# A minibinder against a DUF1857 protein

The binder covered a largely hydrophobic surface, formed by an aromatic-rich helix and the strands and loops beside it, with charged residues around the rim. That surface belonged to a DUF1857 domain-containing protein from Pseudomonadota.

Target sequence: MRFSHLIQINDPLNPLIDPLSREQLWRGLVYRAENPLPFVLGLDDCRIVARTERTLRRELHFGSLTVRDRVTLDPMHRVRYETRAGGGLPASSLVMTIEEPCDGELVVRFDYETLRRAGDAPGEEFYNAFLKKAYVEADIDTIRTIRRLVVENLL

Starting binder, 91 residues: MIIFRIDGFDLELTEEEYRLLMRIFRVATAHGFAPDPETLAEMASNIFDDEDRDVILSIIDKLEARGVDPDLVEVLREILREIRRRRRRRR

Predicted complex (target, then binder):
């Protein structure tokens, strides 16, 4: 399955949107990778088990389930999360890309990719539709949380 | 009332039913996960309690009346079982 959508961060034509600088947005995206608990419902704990300047290897705990991922950072541009198949989870990726289509506009593109799982039979369209809807809502909440952290001077 | 449309098929949900389903799936979506139903129920079961029981049952009734999406029904039934299990421990 592949699914992509955009979230508008700045719109110079809409005064109701408090702007974020590219630097603030980038710090927020990195903060999410390093401190996912405020962003991720149901996550009990996250341990960074290895780190380089541009990568993180993480352990994520959802109750008894442990998920291991790798995060790749392309500064001021993109964060990539990747997981391998295992433990009832297919191999998957989430890429968050900062884009400036026009001067003063700022958007994030979210790209989801996952390998098909067992049980992906015809007639499961509601399950997949809810999953895609949840991706969009989670990403809206990610941006909302970043804005809140900036306002609170925690970024 | 929120209407989900898939291939000419509509599912009408109250706001409360919709919000509950989104809480389930949001547990799974943090990094683009696409868990199988048993794993999704395991990931989601600890964020619900006895107050959610009637809403979960209502969603199950709607799905079963349409004869579709047995995987989602299985997730919801497993969450109900975990709620019941935790209630017994508190007594």
């Amino acid at each position: 399955m592949r699914f992509s959508h955009l979230i508008q961060i700045n719109d110079p034509l809409n005064p109701l949107i408090d702007p974020l600088s590219r630097e603030q947005l980038w710090r927020g995206l990195v903060y999410r990778a390093e401190n996912p608990l405020p962003f991720v419902l149901g996550l009990d704990d996250c341990r960074i088990v290895a780190r380089t300047e541009r990568t993180l290897r993480r352990e994520l705990h959802f109750g008894s389930l442990t998920v291991r991922d790798r995060v790749t950072l392309d500064p001021m541009h993109r964060v990539r999360y990747e997981t391998r198949a295992g433990g009832g989870l297919p191999a998957s990726s989430l890429v968050m890309t900062i884009e400036e289509p026009c001067d003063g506009e700022l958007v994030v593109r979210f790209d989801y990719e996952t390998l098909r799982r067992a049980g992906d039979a015809p007639g499961e369209e509601f399950y997949n539709a809810f999953l895609k809807k949840a991706y969009v809502e989670a990403d809206i909440d990610t941006i909302r949380t970043i804005r809140r952290l900036v306002v609170e001077n925690l970024l | 009332m929120i209407i989900f449309r898939i291939d000419g098929f509509d599912l009408e949900l109250t706001e409360e039913e919709y919000r509950l389903l989104m809480r389930i799936f949001r547990v799974a979506t943090a990094h683009g996960f696409a868990p199988d139903p048993e794993t999704l129920a395991e990931m989601a079961s600890n964020i619900f309690d006895d107050e959610d029981r009637d809403v979960i049952l209502s969603i199950i009734d709607k799905l079963e009346a349409r004869g579709v999406d047995p995987d989602l029904v299985e997730v919801l039934r497993e969450i109900l079982r975990e709620i019941r299990r935790r209630r017994r421990r508190r007594r």

Every structure and outcome here came from a prediction of the interface, and nothing was measured in a lab. Each variant changed the binder and was compared with the template, the best design up to that point.

## Arginine 26 to phenylalanine

Changing arginine 26 to phenylalanine was predicted to be neutral. In the binder's first helix, the arginine had formed a salt bridge with target Asp141. The ring lost that bridge but packed against Leu41, Glu137 and Ala138, perhaps an even trade.

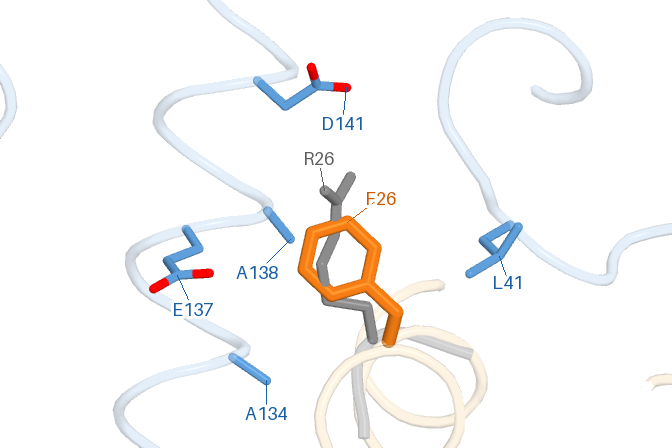
Arginine 26 to phenylalanine near Leu41 and Asp141, with the old side chain gray, the new one orange and target residues blue. The close-ups each come from a single predicted structure, whose polar contacts are dashed; the text goes by what most predictions agree on, which may be fewer bonds.

## Proline 37 to methionine, leucine 72 to valine

With proline 37 changed to methionine and leucine 72 to valine, computed binding held steady. Met37, in the second helix, reached target Tyr127, which proline had only grazed. Position 72, in the fourth helix, exchanged Phe130 for Phe126 and Tyr127, staying among aromatic neighbors.

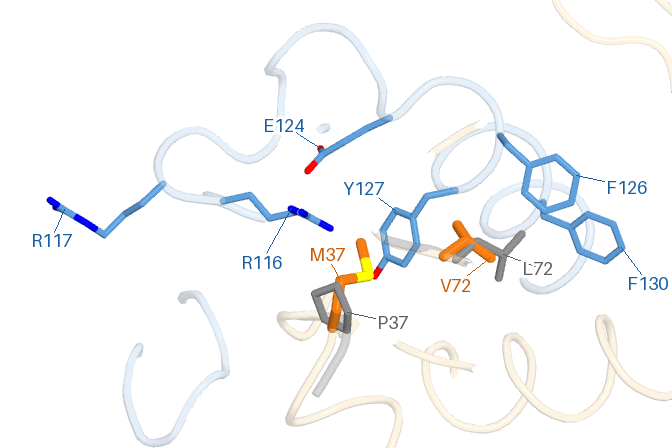
Proline 37 to methionine and leucine 72 to valine, with target Phe126, Tyr127 and Phe130.

## Aspartate 36 to lysine

Aspartate 36 to lysine ranked about level with the template. This loop residue lost its backbone hydrogen bond and packing with target Gly88, so those contacts seemed dispensable here.

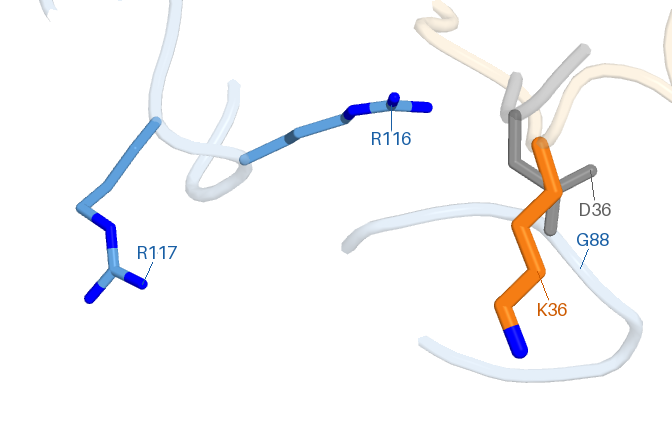
Aspartate 36 to lysine beside target Gly88, Arg116 and Arg117.

## Alanine 34 to asparagine

Computed binding went up when alanine 34 became asparagine. In the loop after the first helix, alanine had touched target Thr114; asparagine kept that contact and added Leu131. A modest extension probably filled the space more snugly. This variant became the template.

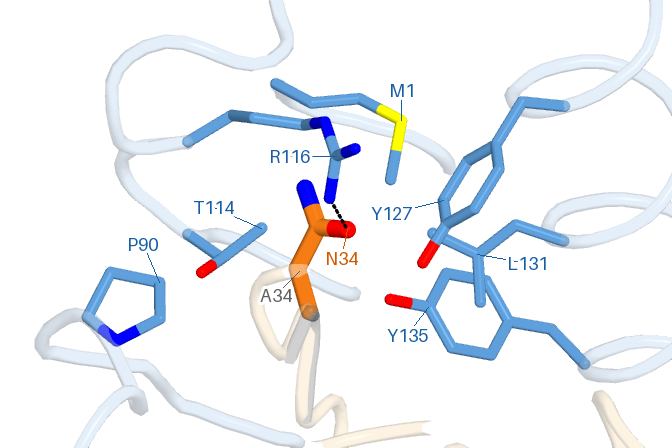
Alanine 34 to asparagine among target Thr114, Arg116 and Leu131.

## Leucine 21 to lysine, arginine 23 to lysine

Changing both leucine 21 and arginine 23 to lysine was predicted to be strongly deleterious. These first-helix residues had rested on target Phe130 and Leu41, respectively, but the variant could not be placed reliably on the target. A charge beside Phe130 was a plausible culprit, although neither change was tested alone.

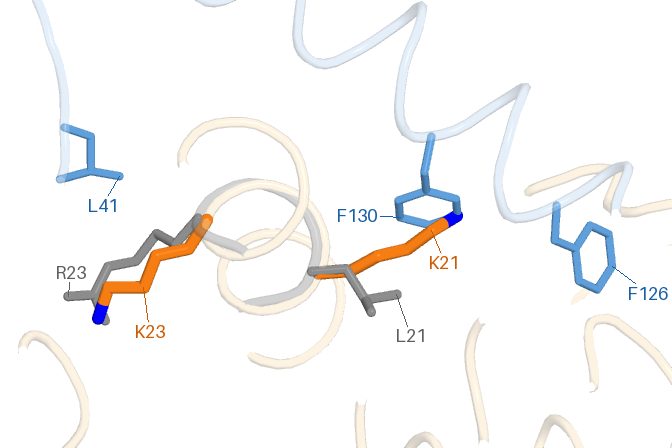
Leucine 21 and arginine 23 to lysine, laid onto the earlier design's pose near target Phe130 and Leu41.

## Asparagine 34 to leucine, leucine 72 to methionine

Asparagine 34 to leucine, together with leucine 72 to methionine, ranked worse. Leu34 left target Thr114 for Arg116 and Tyr127, while Met72 reached Phe126. Nearby, binder Gly32 lost its hydrogen bond to Tyr135 and binder Phe33 lost Phe62. The loop may have been disturbed, but the two changes could not be separated.

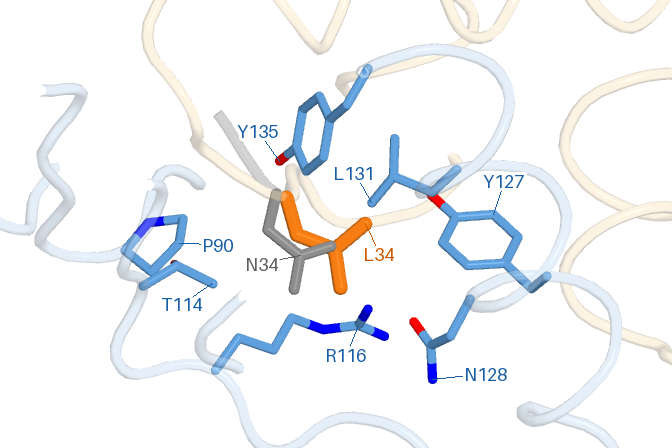
Asparagine 34 to leucine, with target Thr114, Arg116, Tyr127 and Leu131.

## Leucine 21 to tyrosine

Predicted affinity was lower with leucine 21 changed to tyrosine. Both side chains packed on target Phe130, but neighboring binder Met22 lost Glu137. A bulky ring with a polar tip may have suited this spot less well than an aliphatic group.

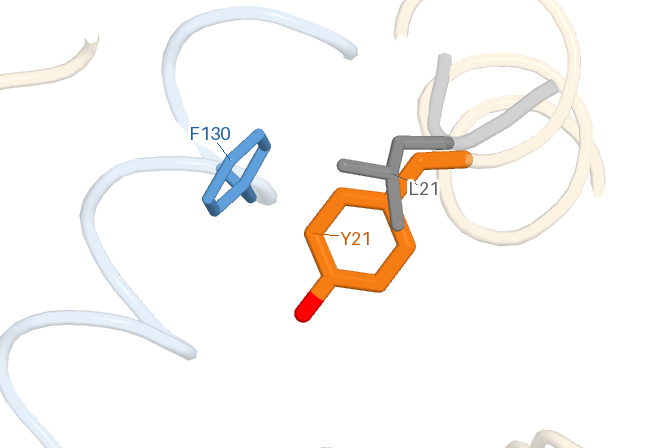
Leucine 21 to tyrosine against target Phe130.

## Aspartate 71 to alanine

Aspartate 71 to alanine left computed binding essentially unchanged, and the template stayed. The change removed a fourth-helix charge near target Glu124 and added a backbone hydrogen bond to Gly123. However, Tyr127 packing disappeared and binder Asp69 now sat near Glu125, possibly offsetting the relief.

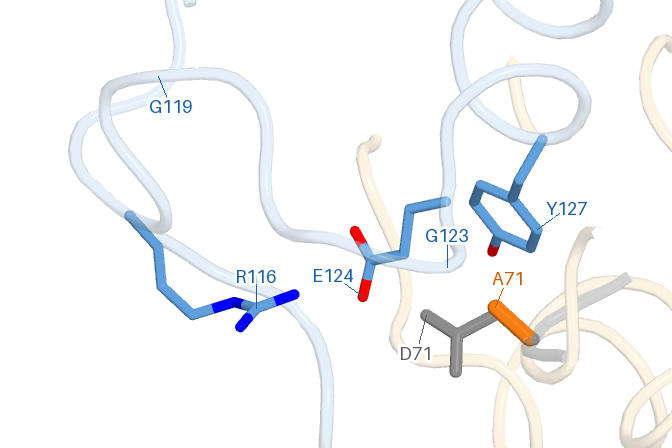
Aspartate 71 to alanine near target Gly123, Glu124 and Tyr127.

## Arginine 23 to methionine

Computed binding went down on changing arginine 23 to methionine. Both packed against target Leu41, and although binder Arg26 lost Glu137, the contacts offered no clear explanation.

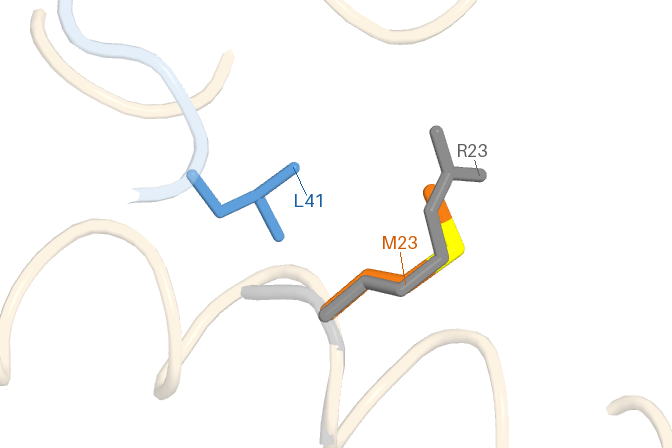
Arginine 23 to methionine beside target Leu41.

## Asparagine 34 to tryptophan

Asparagine 34 to tryptophan was predicted to be deleterious. The indole kept target Thr114 and Leu131, spread to Met1, Arg116, Lys132 and Tyr135, and hydrogen-bonded to Asn128. Broader contact did not mean a better fit; the site seemed to prefer something compact and polar.

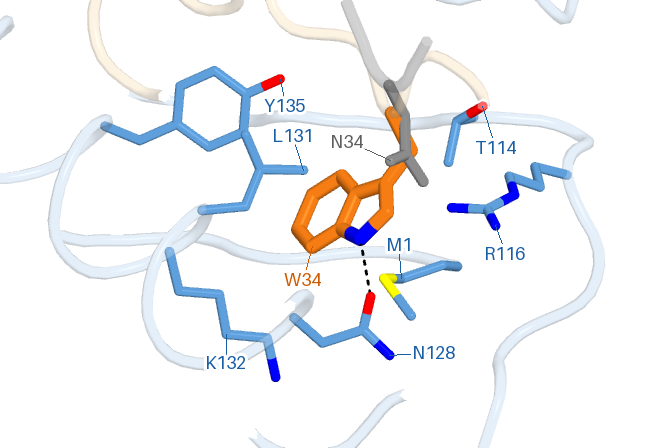
Asparagine 34 to tryptophan among target Met1, Thr114, Asn128 and Tyr135.

## Histidine 31 to leucine, leucine 40 to tryptophan

The variant with histidine 31 changed to leucine and leucine 40 to tryptophan ranked worse. Loop residue 31 kept target Tyr81 and gained Leu60, but leucine could not make histidine's hydrogen bond to Arg58. In the second helix, Trp40 only brushed Tyr127, where leucine had packed. Either loss could have mattered.

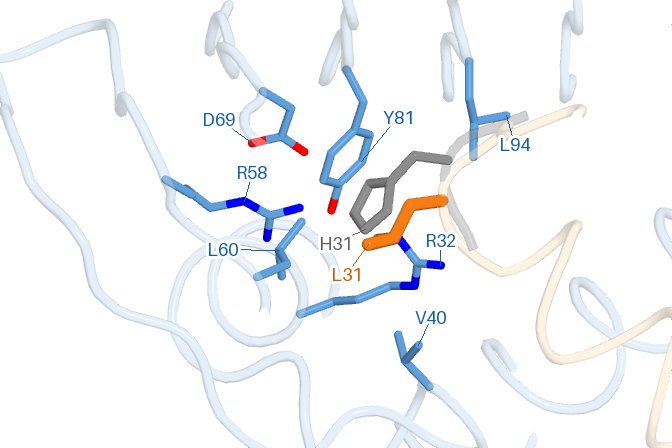
Histidine 31 to leucine, with target Arg58, Leu60 and Tyr81.

## Leucine 13 to isoleucine

Leucine 13 to isoleucine made no real difference to predicted affinity. On the binder's second strand, leucine had scarcely reached target Phe130 and isoleucine made no consistent contact, so little seemed to be at stake.

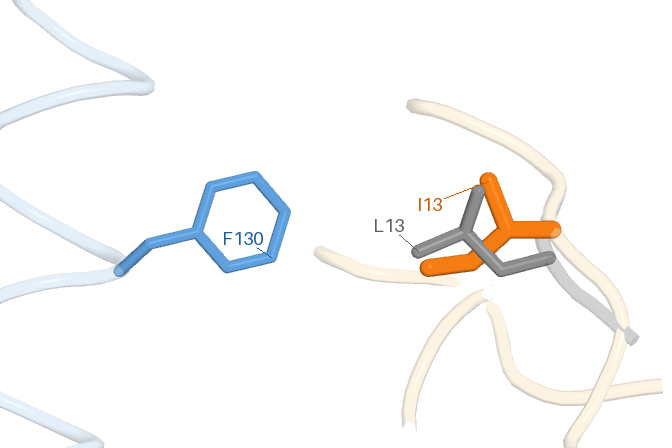
Leucine 13 to isoleucine near target Phe130.

## Isoleucine 6 to threonine, aspartate 36 to lysine

Isoleucine 6 to threonine, combined with aspartate 36 to lysine, lowered computed binding. First-strand Thr6 kept target Phe126 but lost Glu125. Lys36 gave up the Gly88 hydrogen bond and a salt bridge to Arg117. Lysine had been tolerated earlier, but that template lacked the bridge, so threonine could not take sole blame.

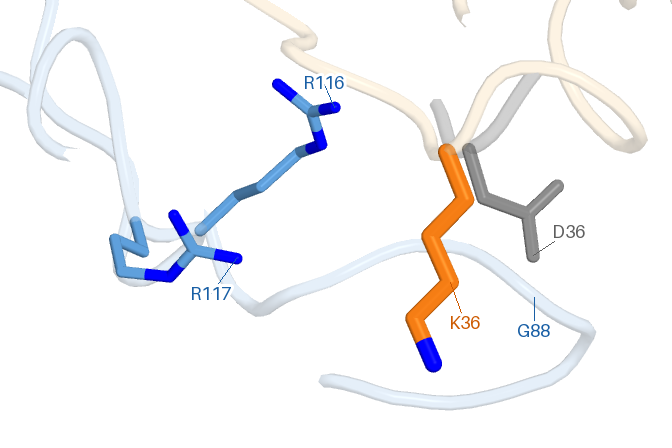
Aspartate 36 to lysine, with target Gly88, Arg116 and Arg117.

## Isoleucine 6 to alanine, threonine 29 to alanine

Changing isoleucine 6 and threonine 29 both to alanine was predicted to be beneficial. Ala6 still touched target Glu125 and Phe126, while first-helix Ala29 kept Ala134 and Tyr135 and released Ala138. Smaller side chains may have let the surfaces settle together, and alanine generally suits helices. Both changes entered the template, with their separate contributions unknown.

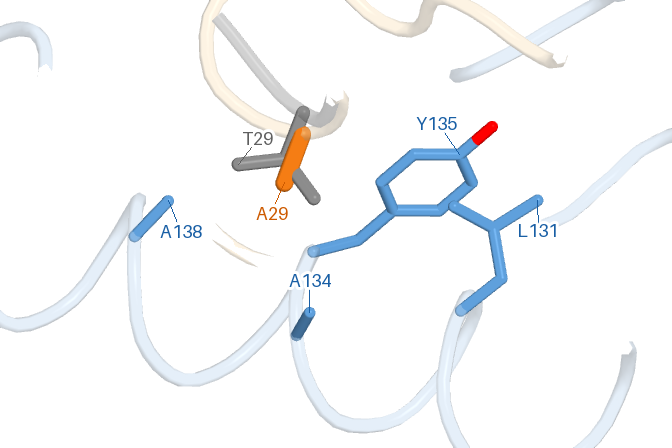
Threonine 29 to alanine facing target Ala134, Tyr135 and Ala138.

## Phenylalanine 9 to glutamine, leucine 21 to valine

Predicted affinity was higher with phenylalanine 9 changed to glutamine and leucine 21 to valine. Second-strand Gln9 kept target Phe126 and let go of Glu125. Val21 stayed on Phe130, which binder Leu72 now also reached. A smaller residue 21 may have made room, though neither change was isolated. The pair was carried forward.

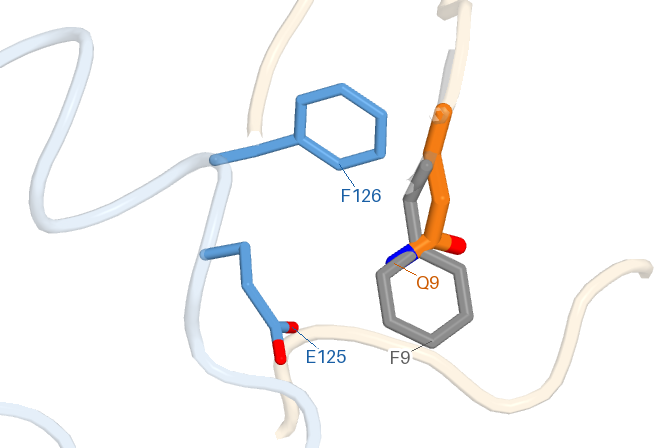
Phenylalanine 9 to glutamine beside target Glu125 and Phe126.

## Arginine 26 to glutamine, phenylalanine 33 to histidine

Arginine 26 to glutamine with phenylalanine 33 to histidine ranked about the same, leaving the template in place. Gln26 lost the salt bridge to target Asp141. Loop residue His33 lost Phe62 and Val67 but hydrogen-bonded to Thr83, perhaps in compensation, and kept the backbone bond to Tyr135.

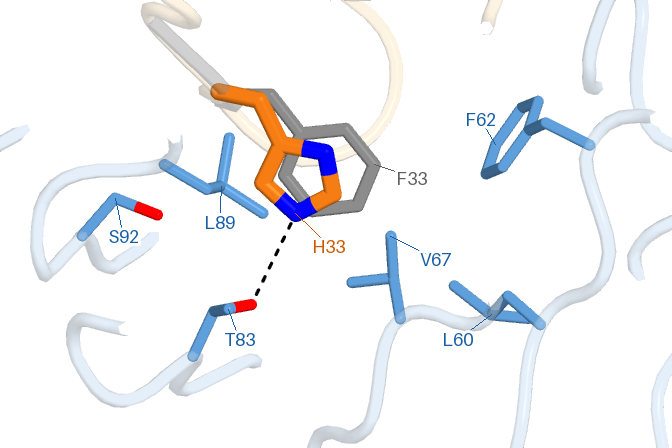
Phenylalanine 33 to histidine among target Phe62, Val67, Thr83 and Leu89.

## What this target wants

The best design carried Ala6, Gln9, Val21, Ala29 and Asn34. It ranked far better than the start, with a confidently predicted interface.

Final binder: MIIFRADGQDLELTEEEYRLVMRIFRVAAAHGFNPDPETLAEMASNIFDDEDRDVILSIIDKLEARGVDPDLVEVLREILREIRRRRRRRR

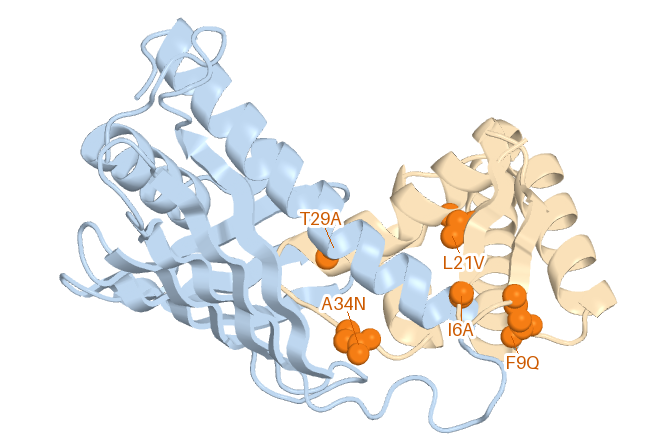
The final complex, with the target pale blue, the binder pale orange and side chains that differ from the start as orange spheres.

The predictions favored hydrophobic cover for target Phe126, Tyr127 and Phe130, supplied largely by binder Phe4, Val21, Met22, Phe25 and Leu72. The binder's loop from 31 to 36 carried much of the rest, placing a ring at 33 against Thr83 and Leu89 and making backbone hydrogen bonds to Tyr135 and Gly88.

Among binder side chains, they favored asparagine at 34 and keeping arginine at 23. On the evidence of paired changes, they also favored a small aliphatic residue at 21, alanine at 6 and 29, glutamine at 9, and keeping His31 and Leu40. Positions 13, 26 and 71 tolerated the changes tried, and the Asp141 salt bridge appeared optional.

The changes to avoid, by these predictions, were large hydrophobic residues at 34, tyrosine at 21, methionine at 23 and, above all, lysines at 21 and 23 together.